Side-chain swaps in an antibody Fv against the phosphocarrier protein HPr

The surface this antibody covered on HPr, a phosphocarrier protein from Eubacteriales, had two characters. Helices presented a greasy patch rich in leucine and isoleucine, and beside it strands offered exposed backbone, valines, a histidine and charged side chains.

The target sequence was: MTIERQVKLEKLTQVCDFVNLASKYSCDVKVKSNDHVVDGKSILGILTLSLWKPVTVSASGEDAEEFVAQLEPFRPQ

The starting Fv was: VH: EVQLQESGPGLVKPSQSLSLTCTVTGYSITSGDLWNWLRQLPGNKLEWMGYITSEGLTMYNPSLKRRISITRDTSKNQFFLQLNSVTTEDTATYYCARYVVYGGSLMAYWGQGTSVTVSS VL: DIQMTQTTSSLSASLGDRVTISCRASQDISYNLNWYQQKPDGTVKLLIYYATNLRSGVPSRFSGSGSGTDYSLTISNLDQDDIATYFCQQTYSDPLTFGGGTKLEIK

Predicted complex (target, then binder):
Amino acid sequence: MTIERQVKLEKLTQVCDFVNLASKYSCDVKVKSNDHVVDGKSILGILTLSLWKPVTVSASGEDAEEFVAQLEPFRPQ
Amino acid sequence: EVQLQESGPGLVKPSQSLSLTCTVTGYSITSGDLWNWLRQLPGNKLEWMGYITSEGLTMYNPSLKRRISITRDTSKNQFFLQLNSVTTEDTATYYCARYVVYGGSLMAYWGQGTSVTVSS
Amino acid sequence: DIQMTQTTSSLSASLGDRVTISCRASQDISYNLNWYQQKPDGTVKLLIYYATNLRSGVPSRFSGSGSGTDYSLTISNLDQDDIATYFCQQTYSDPLTFGGGTKLEIK
Repeated sequence: MTIERQVKLEKLTQVCDFVNLASKYSCDVKVKSNDHVVDGKSILGILTLSLWKPVTVSASGEDAEEFVAQLEPFRPQ
Repeated sequence: EVQLQESGPGLVKPSQSLSLTCTVTGYSITSGDLWNWLRQLPGNKLEWMGYITSEGLTMYNPSLKRRISITRDTSKNQFFLQLNSVTTEDTATYYCARYVVYGGSLMAYWGQGTSVTVSS
Repeated sequence: DIQMTQTTSSLSASLGDRVTISCRASQDISYNLNWYQQKPDGTVKLLIYYATNLRSGVPSRFSGSGSGTDYSLTISNLDQDDIATYFCQQTYSDPLTFGGGTKLEIK
């Protein structure tokens, strides 16, 4: 099952925090913006995205629900 | 125009530390972007080593994490590589590079490269 | 780590030719691939980002294509200035990794 959420990753510290969080989980995490999709566990990959607006996080795997539950600090405002 | 220039000793003995400087002109390393070190090992093997951000945070390739340190001197607009406990397998051409994130562009500006040999 | 493979290490061609350089990833990288040109003096320049997008200032005779695990750089109307080694790099997953390079020579 794949779960999607919108997140805001405007600052480098937010990207680092997100990657650290995602790396604790075994699920497959992808981040996309427009037509660009990258590994959500790759800082340099995420930085190639247009981060000035919210991006889509996609999680699939056994612990995807647990991971997504931790995304509140990254919700768009 | 932004330019990056690597400098440092071309020869380092095994078990010592390799220290390199990247001097940046035309753009402040505190104004944005990611400030990277890469190397090209024998056989055209390019390896991303790590970066320091415009805010001073560092990220390292896990393969080097215990040996690598990237630092900076913002007053001189320079950033530095230190690689500890080197062996002959660290013989390479070392590059510094500015990562620019505009519309999916990952790397735009590489330095000229500096050759480092690790030998007794 | 995602392994990037350029099976052709060296390629000879004539001026005016059209050449294609291949790059294969060990897993799907969803177009997250850059192409670089390294001149004989060691200078490295970005040519293509996100598999198909030309960097500003790069001649239109360079083009990128591919998807999934298989990507290609095509150089049309080969010019003397194109003598270089060409590298692919995946930007999908940490650590970012490079192919082994393809050296282009004029015969």

All structures and effects on binding came from a model's predictions, and none was measured. HC and LC mark the antibody's heavy and light chains, each numbered sequentially rather than by an antibody scheme.

At the start, HC Trp48, HC Tyr51 and LC Leu96 gathered around HPr Leu44. Elsewhere on the helices, HC Thr53, Met59, Val101 and Leu106 met HPr Leu12, Ile43, Leu47 and Thr48, respectively. Along the strands, LC Tyr50 lay against HPr His36, and LC Tyr92 and Ser93 engaged HPr Asp39. Each mutant was built on and compared with the template, meaning the best design up to that point.

The predicted effect of HC L34F with HC T53F on binding was strongly positive. In CDR-H1, Leu34 had only grazed HPr Leu12, Leu44 and Leu47, whereas phenylalanine settled against the latter two. In CDR-H2, Phe53 kept threonine's contact with HPr Leu12 and added Leu47. Larger nonpolar side chains probably covered the leucine patch better, although the credit could not be divided between them. This mutant became the template.

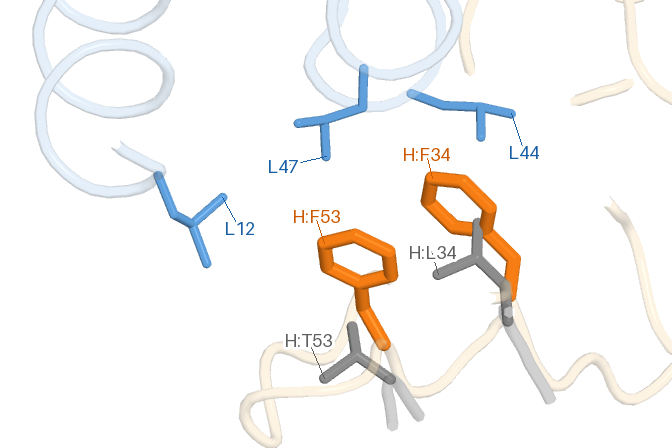
HC L34F and T53F beside HPr Leu12, Leu44 and Leu47, with the old binder laid onto the new pose, old side chains gray, new ones orange and target residues blue. Dashes in these pictures mark polar contacts in a single prediction; the text counts only contacts that most of the models share.

As for HC L106F with LC Y92K, the modelled binding was looser. In CDR-H3, Leu106 had rested on HPr Leu44 and Thr48, but phenylalanine only brushed Leu44. In CDR-L3, Lys92 gave up tyrosine's packing on HPr Asp39, though it made a backbone hydrogen bond there, and brought a positive charge near HPr Lys30. The pose shifted, perhaps through repulsion or a poorly fitting ring, and neither swap was kept.

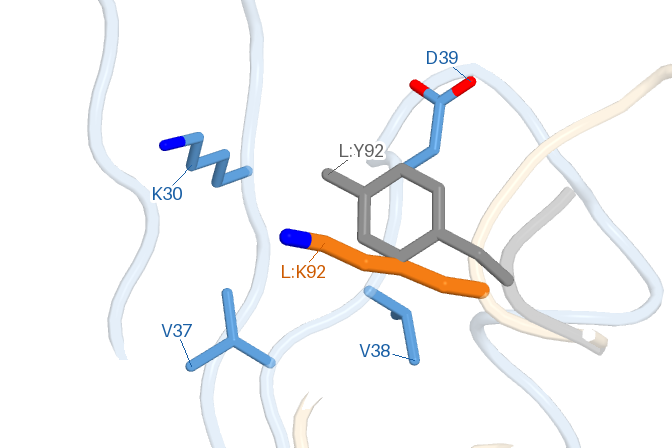
LC Y92K beside HPr Lys30, Val37, Val38 and Asp39.

When the binder was modified by HC F34I and LC D94E, its predicted affinity held steady. HC Ile34 retained HPr Leu44 but lost Leu47. In CDR-L3, Glu94 hydrogen-bonded to HPr Ser42, as aspartate had, and its extra methylene let it reach the backbone of HPr Leu44. A loss and a gain may have cancelled. The template stayed as it was.

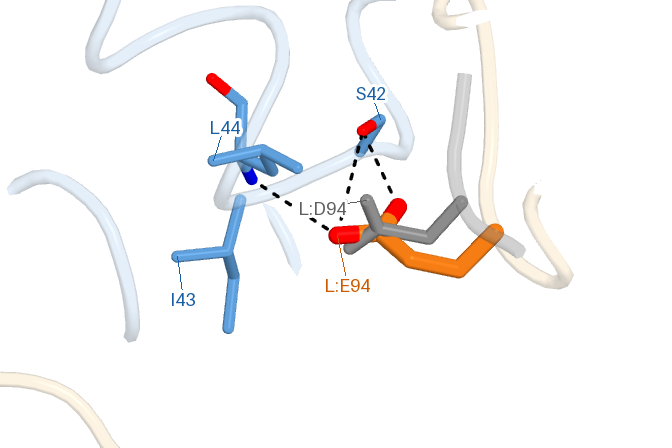
LC D94E beside HPr Ser42, Ile43 and Leu44.

With HC F34Y, LC Y92L and LC S93L, the binder was predicted to grip far worse. The model could not place it reliably, so only the old contacts offered clues. HC Phe34 had faced leucines, poor partners for an added hydroxyl. LC Tyr92 had covered HPr Val38 and Asp39, and LC Ser93 had given Asp39 a hydrogen bond that a leucine side chain cannot supply. All three swaps were dropped.

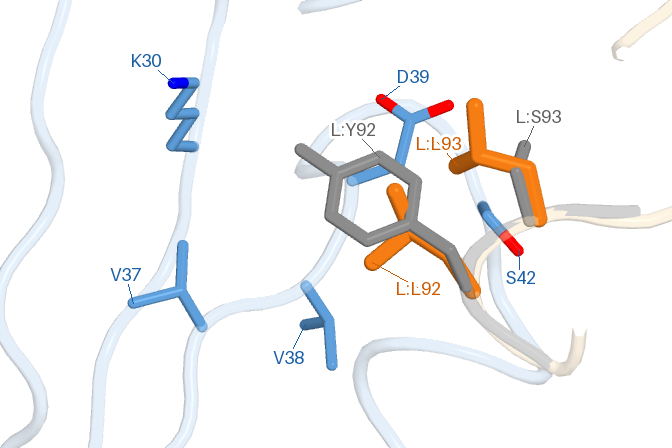
LC Y92L and S93L, laid onto the earlier pose, near HPr Lys30, Val37, Val38, Asp39 and Ser42.

For HC L57E, HC G103K and LC L96I, the model expected binding to fall. In CDR-H2, Leu57 had leaned on HPr Leu12, and in CDR-H3 the Gly103 backbone had bonded to HPr His36. Neither charged replacement found a lasting partner, and LC Ile96 only skimmed HPr Leu44, where leucine had packed. Lost nonpolar contact was a plausible cause, and the template stood.

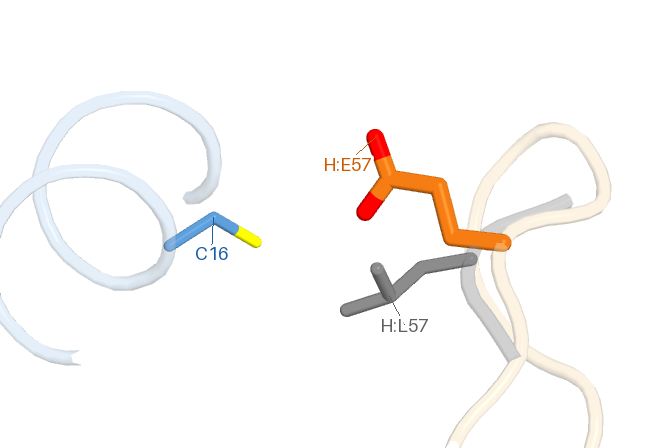
HC L57E near HPr Cys16, with the old binder laid onto the new pose.

The computed effect of HC F34V with LC D94E was neutral. Like isoleucine, HC Val34 held HPr Leu44 but let go of Leu47, while LC Glu94 again added a hydrogen bond to the HPr Leu44 backbone. A smaller, branched side chain thus seemed tolerable at HC 34, at least alongside the glutamate. This mutant was not carried forward.

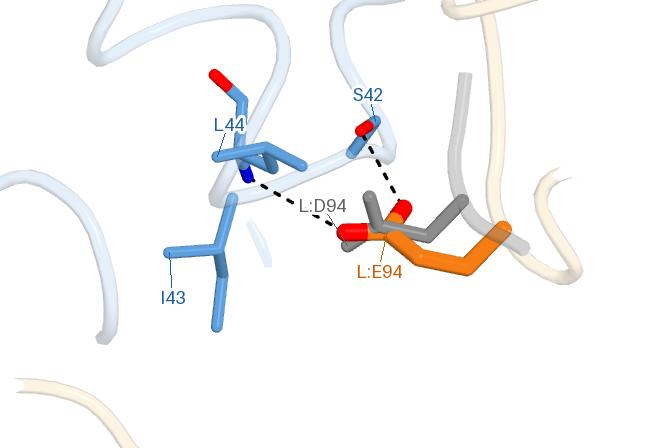
LC D94E with HPr Ser42, Ile43 and Leu44.

As for HC G32L with LC D94E, the modelled binding was tighter. HC Phe34 remained this time, while LC Glu94 lay against HPr Ser42 and bonded to both it and the Leu44 backbone. HC Leu57 also took over HPr Ile43 from HC Met59. Position 32 in CDR-H1 made no persistent contact before or after, so the glutamate was the more visible explanation, though an indirect effect of the leucine remained possible. Both swaps entered the template.

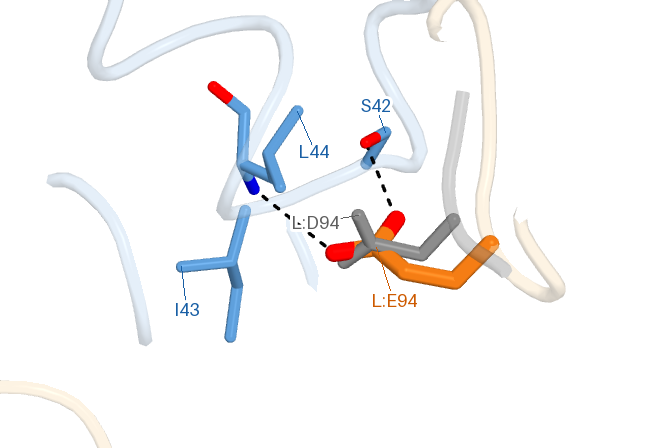
LC D94E alongside HPr Ser42, Ile43 and Leu44.

When HC Y51H and LC Y50G were introduced, predicted affinity fell sharply. In CDR-H2, His51 still met HPr Leu44, but with a smaller, more polar ring. In CDR-L2, glycine left nothing to replace the tyrosine lying against HPr His36. That missing ring was the clearest structural loss, although either swap could have contributed, and both were discarded.

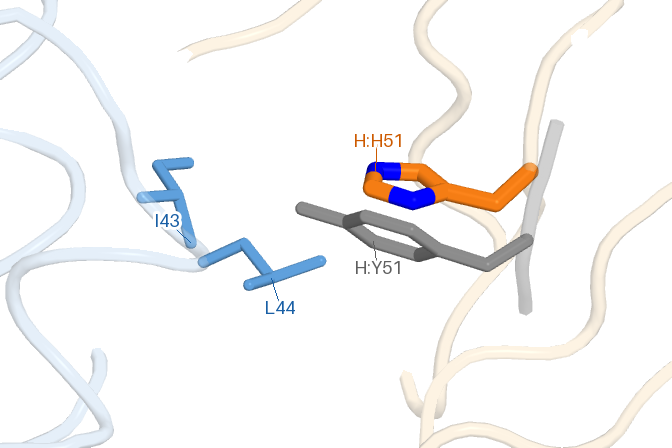
HC Y51H beside HPr Ile43 and Leu44.

With HC F34L and LC Y92S, the computed grip was far worse. Returning HC 34 to leucine cost the HPr Leu47 contact, and LC Ser92 lost tyrosine's hold on HPr Val38 and Asp39. The binder shifted, taking HC Tyr51 off HPr Leu44 and HC Val101 and Leu106 off HPr Thr48. Since smaller residues at HC 34 had been tolerated in other company, the missing tyrosine was a reasonable suspect. The template was retained.

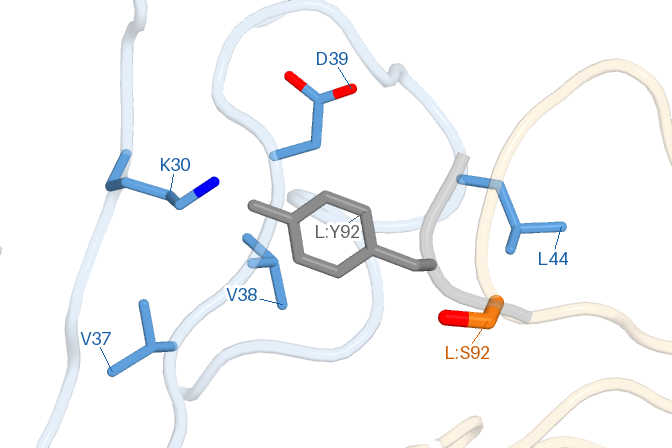
LC Y92S near HPr Lys30, Val37, Val38, Asp39 and Leu44.

For LC D28H with LC S93L, the model expected binding to fall steeply, and it gave no dependable pose. In the template, Asp28 of CDR-L1 had formed a salt bridge with HPr Lys30, and LC Ser93 had hydrogen-bonded to HPr Asp39. A mostly neutral histidine and a nonpolar leucine would presumably serve those charges poorly. Neither was adopted.

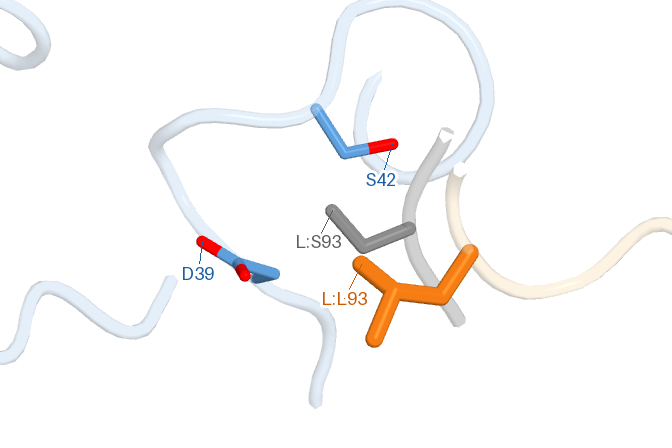
LC S93L beside HPr Asp39 and Ser42.

The predicted effect of HC F53T with HC L106Y was strongly negative. HC Thr53 made no stable contact where phenylalanine had spanned HPr Leu12 and Leu47. HC Tyr106 lost HPr Thr48 and scarcely reached Leu44, just as phenylalanine had at that position, suggesting that leucine's shape fitted there better than a flat ring. The template was unchanged.

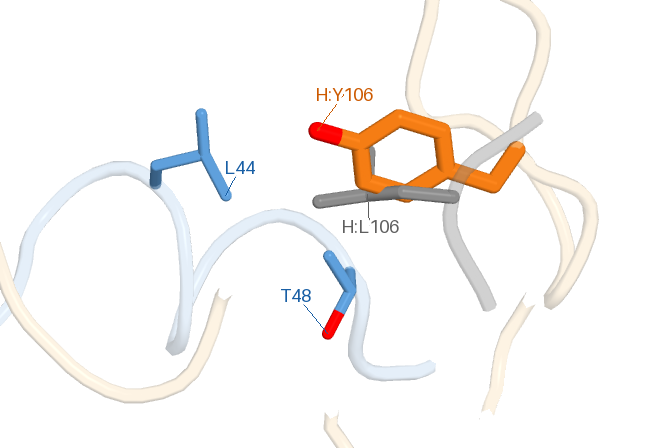
HC L106Y beside HPr Leu44 and Thr48.

In the case of HC Y51A with LC Y50R, the modelled binding was looser. HC Ala51 no longer reached HPr Leu44, although HC Met59 and LC Leu96 now packed there. LC Arg50 preserved the contact with HPr His36 and added a hydrogen bond. Keeping His36 covered may explain why this pair cost less than histidine and glycine at the same positions, but it too was left behind.

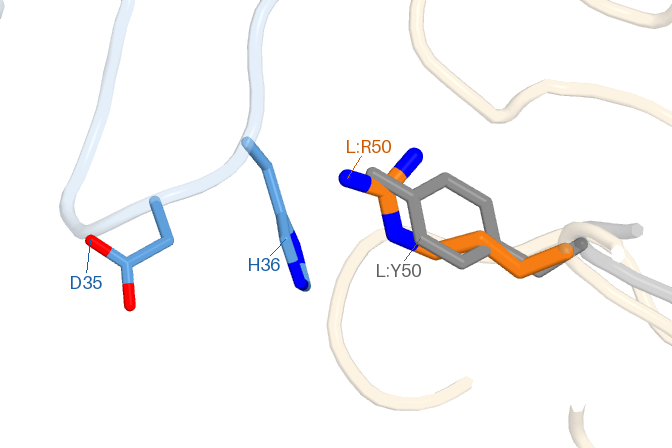
LC Y50R beside HPr Asp35 and His36.

When CDR-L3 was modified by LC Y92Q and LC L96F, predicted affinity dropped a long way. No trustworthy pose emerged to show why. Glutamine lacked the broad ring that LC Tyr92 had laid over HPr Val38 and Asp39, and phenylalanine may have crowded the spot where LC Leu96 had lightly touched HPr Leu44. The template stood.

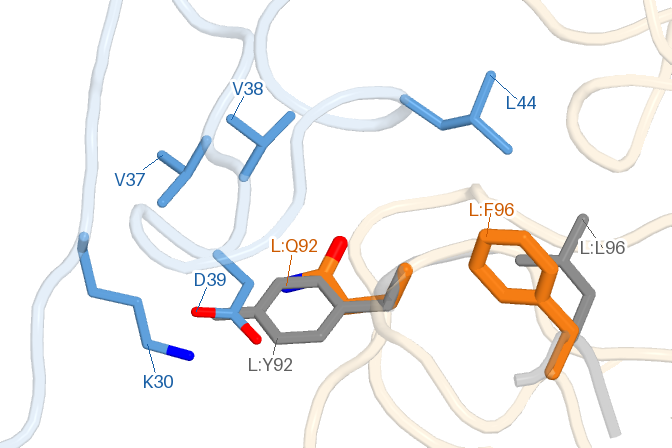
LC Y92Q and L96F near HPr Lys30, Val37, Val38, Asp39 and Leu44.

With HC S31D, HC F53I and LC Y31K, the binder was predicted to grip better. The contacts did not explain this. HC Ile53 kept HPr Leu12 but gave up Leu47, and position 31 in CDR-H1 and CDR-L1 had no steady partner before or after. At most, the result suggested that HC 53 could do without an aromatic ring. All three swaps joined the template.

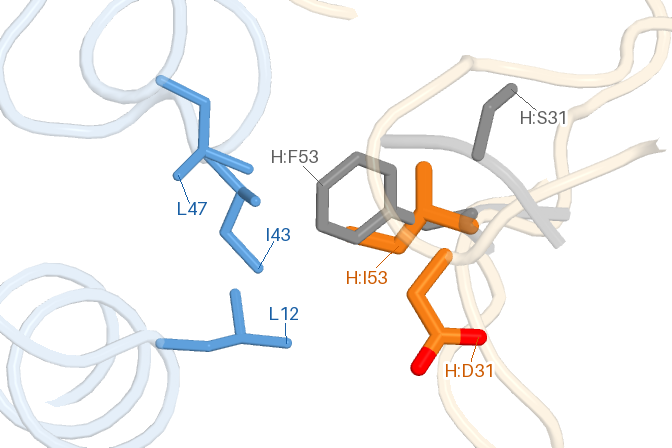
HC F53I and S31D shown with HPr Leu12, Ile43 and Leu47.

For LC Y50F with LC T91R, the model expected a large fall in binding and could not settle on a pose. The first swap removed only a hydroxyl from the ring against HPr His36. The second put a long, charged side chain where LC Thr91 had just grazed HPr Leu44. Arginine beside that greasy residue seemed the likelier problem, though it was not tested alone. Neither swap was kept.

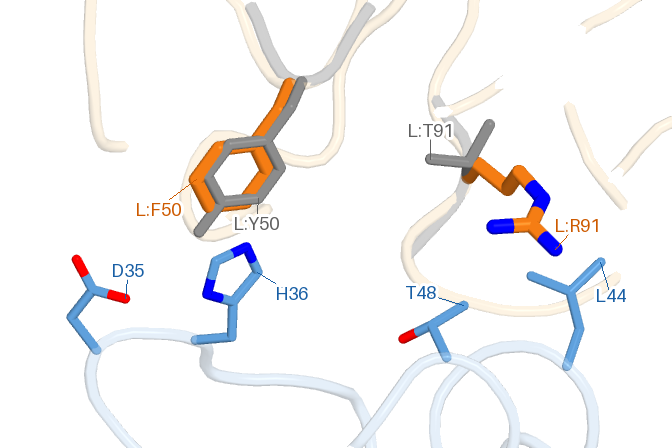
LC Y50F and T91R, laid onto the earlier pose, near HPr Asp35, His36, Leu44 and Thr48.

The computed effect of HC G104N with LC S30P was neutral. In CDR-H3, the Gly104 backbone had bonded to HPr His36. Asparagine instead rested against His36 and hydrogen-bonded to HPr Ser50 and the Thr48 backbone. In CDR-L1, Pro30 met HPr Val37 as serine had. The new bonds may only have repaid the cost of stripping water from the amide, and the template stayed.

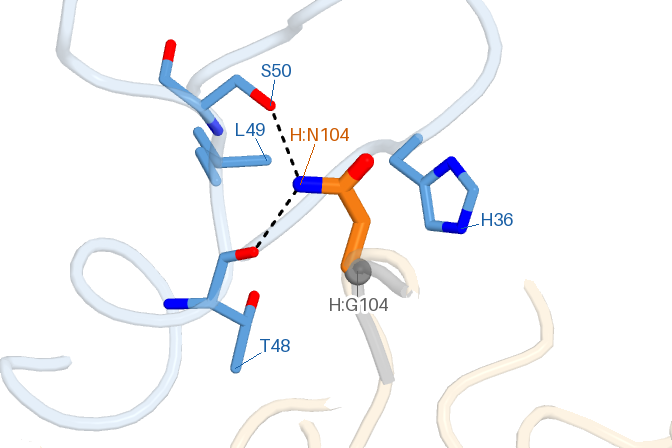
HC G104N beside HPr His36, Thr48, Leu49 and Ser50.

As for HC F34W with HC V101P, the modelled binding was far looser, with no reliable placement of the binder. HC Phe34 had sat on HPr Leu44 and Leu47, and HC Val101 on HPr Thr48. Tryptophan may have been too bulky, or proline may have distorted CDR-H3 by restricting its backbone. Both were set aside.

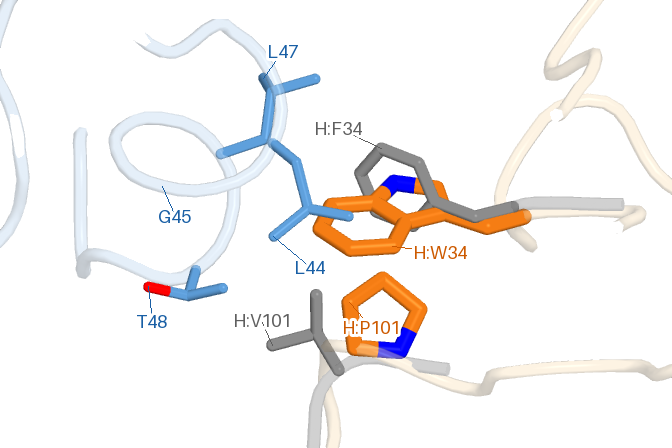
HC F34W and V101P, laid onto the earlier pose, near HPr Leu44, Gly45, Leu47 and Thr48.

When HC Y51F and LC D28A were introduced, predicted affinity fell. HC Phe51 kept the ring against HPr Leu44, but LC Ala28 lost the salt bridge to HPr Lys30, and HC Leu57 slipped off HPr Cys16. The missing charge pair was a likely cause, consistent with the earlier histidine at LC 28. This mutant was not taken forward.

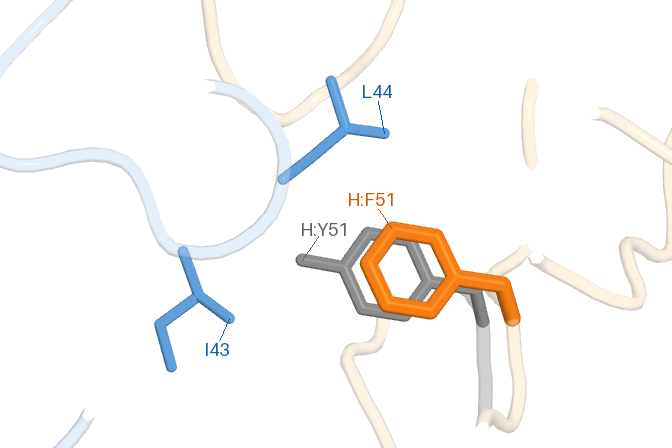
HC Y51F beside HPr Ile43 and Leu44.

The best design overall carried HC S31D, G32L, L34F and T53I together with LC Y31K and D94E. It was predicted to bind far better than the starting Fv, and its interface was modelled with confidence.

Its sequence was: VH: EVQLQESGPGLVKPSQSLSLTCTVTGYSITDLDFWNWLRQLPGNKLEWMGYIISEGLTMYNPSLKRRISITRDTSKNQFFLQLNSVTTEDTATYYCARYVVYGGSLMAYWGQGTSVTVSS VL: DIQMTQTTSSLSASLGDRVTISCRASQDISKNLNWYQQKPDGTVKLLIYYATNLRSGVPSRFSGSGSGTDYSLTISNLDQDDIATYFCQQTYSEPLTFGGGTKLEIK

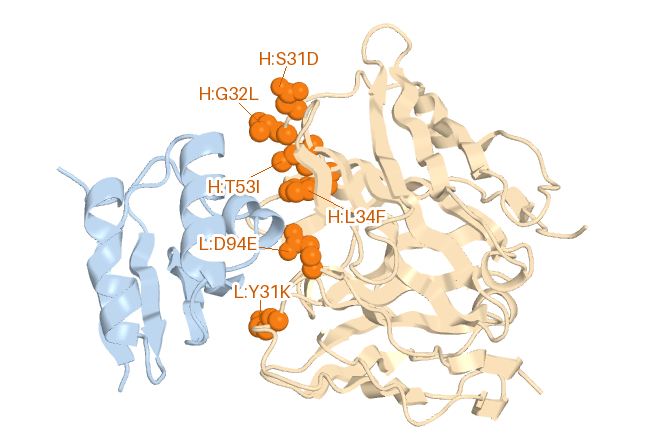
The whole final complex, with HPr pale blue, the binder pale orange and side chains that differ from the start as orange spheres.

Over HPr's helices, the predictions favored nonpolar side chains of well-matched size. These were phenylalanine at HC 34 against HPr Leu44 and Leu47, tyrosine at HC 51 against Leu44, isoleucine or phenylalanine at HC 53 and leucine at HC 57 against Leu12, and HC Val101 and Leu106 against Thr48. Along the strands and adjoining loop, they favored rings and specific polar partners: LC Tyr50 on HPr His36, LC Tyr92 across HPr Val38 and Asp39, LC Asp28 opposite HPr Lys30, the LC Ser93 hydroxyl for HPr Asp39, and a glutamate at LC 94 long enough to reach both HPr Ser42 and the Leu44 backbone.

Because swaps always came in groups, the warnings for individual positions remained inferences. The predictions disfavored mutants that put charge against the greasy patch at HC 57 or LC 91, rings at HC 106, anything larger than phenylalanine at HC 34, or proline at HC 101. They also disfavored those that gave up the tyrosines at LC 50 and 92 or the polar partners of HPr Lys30 and Asp39.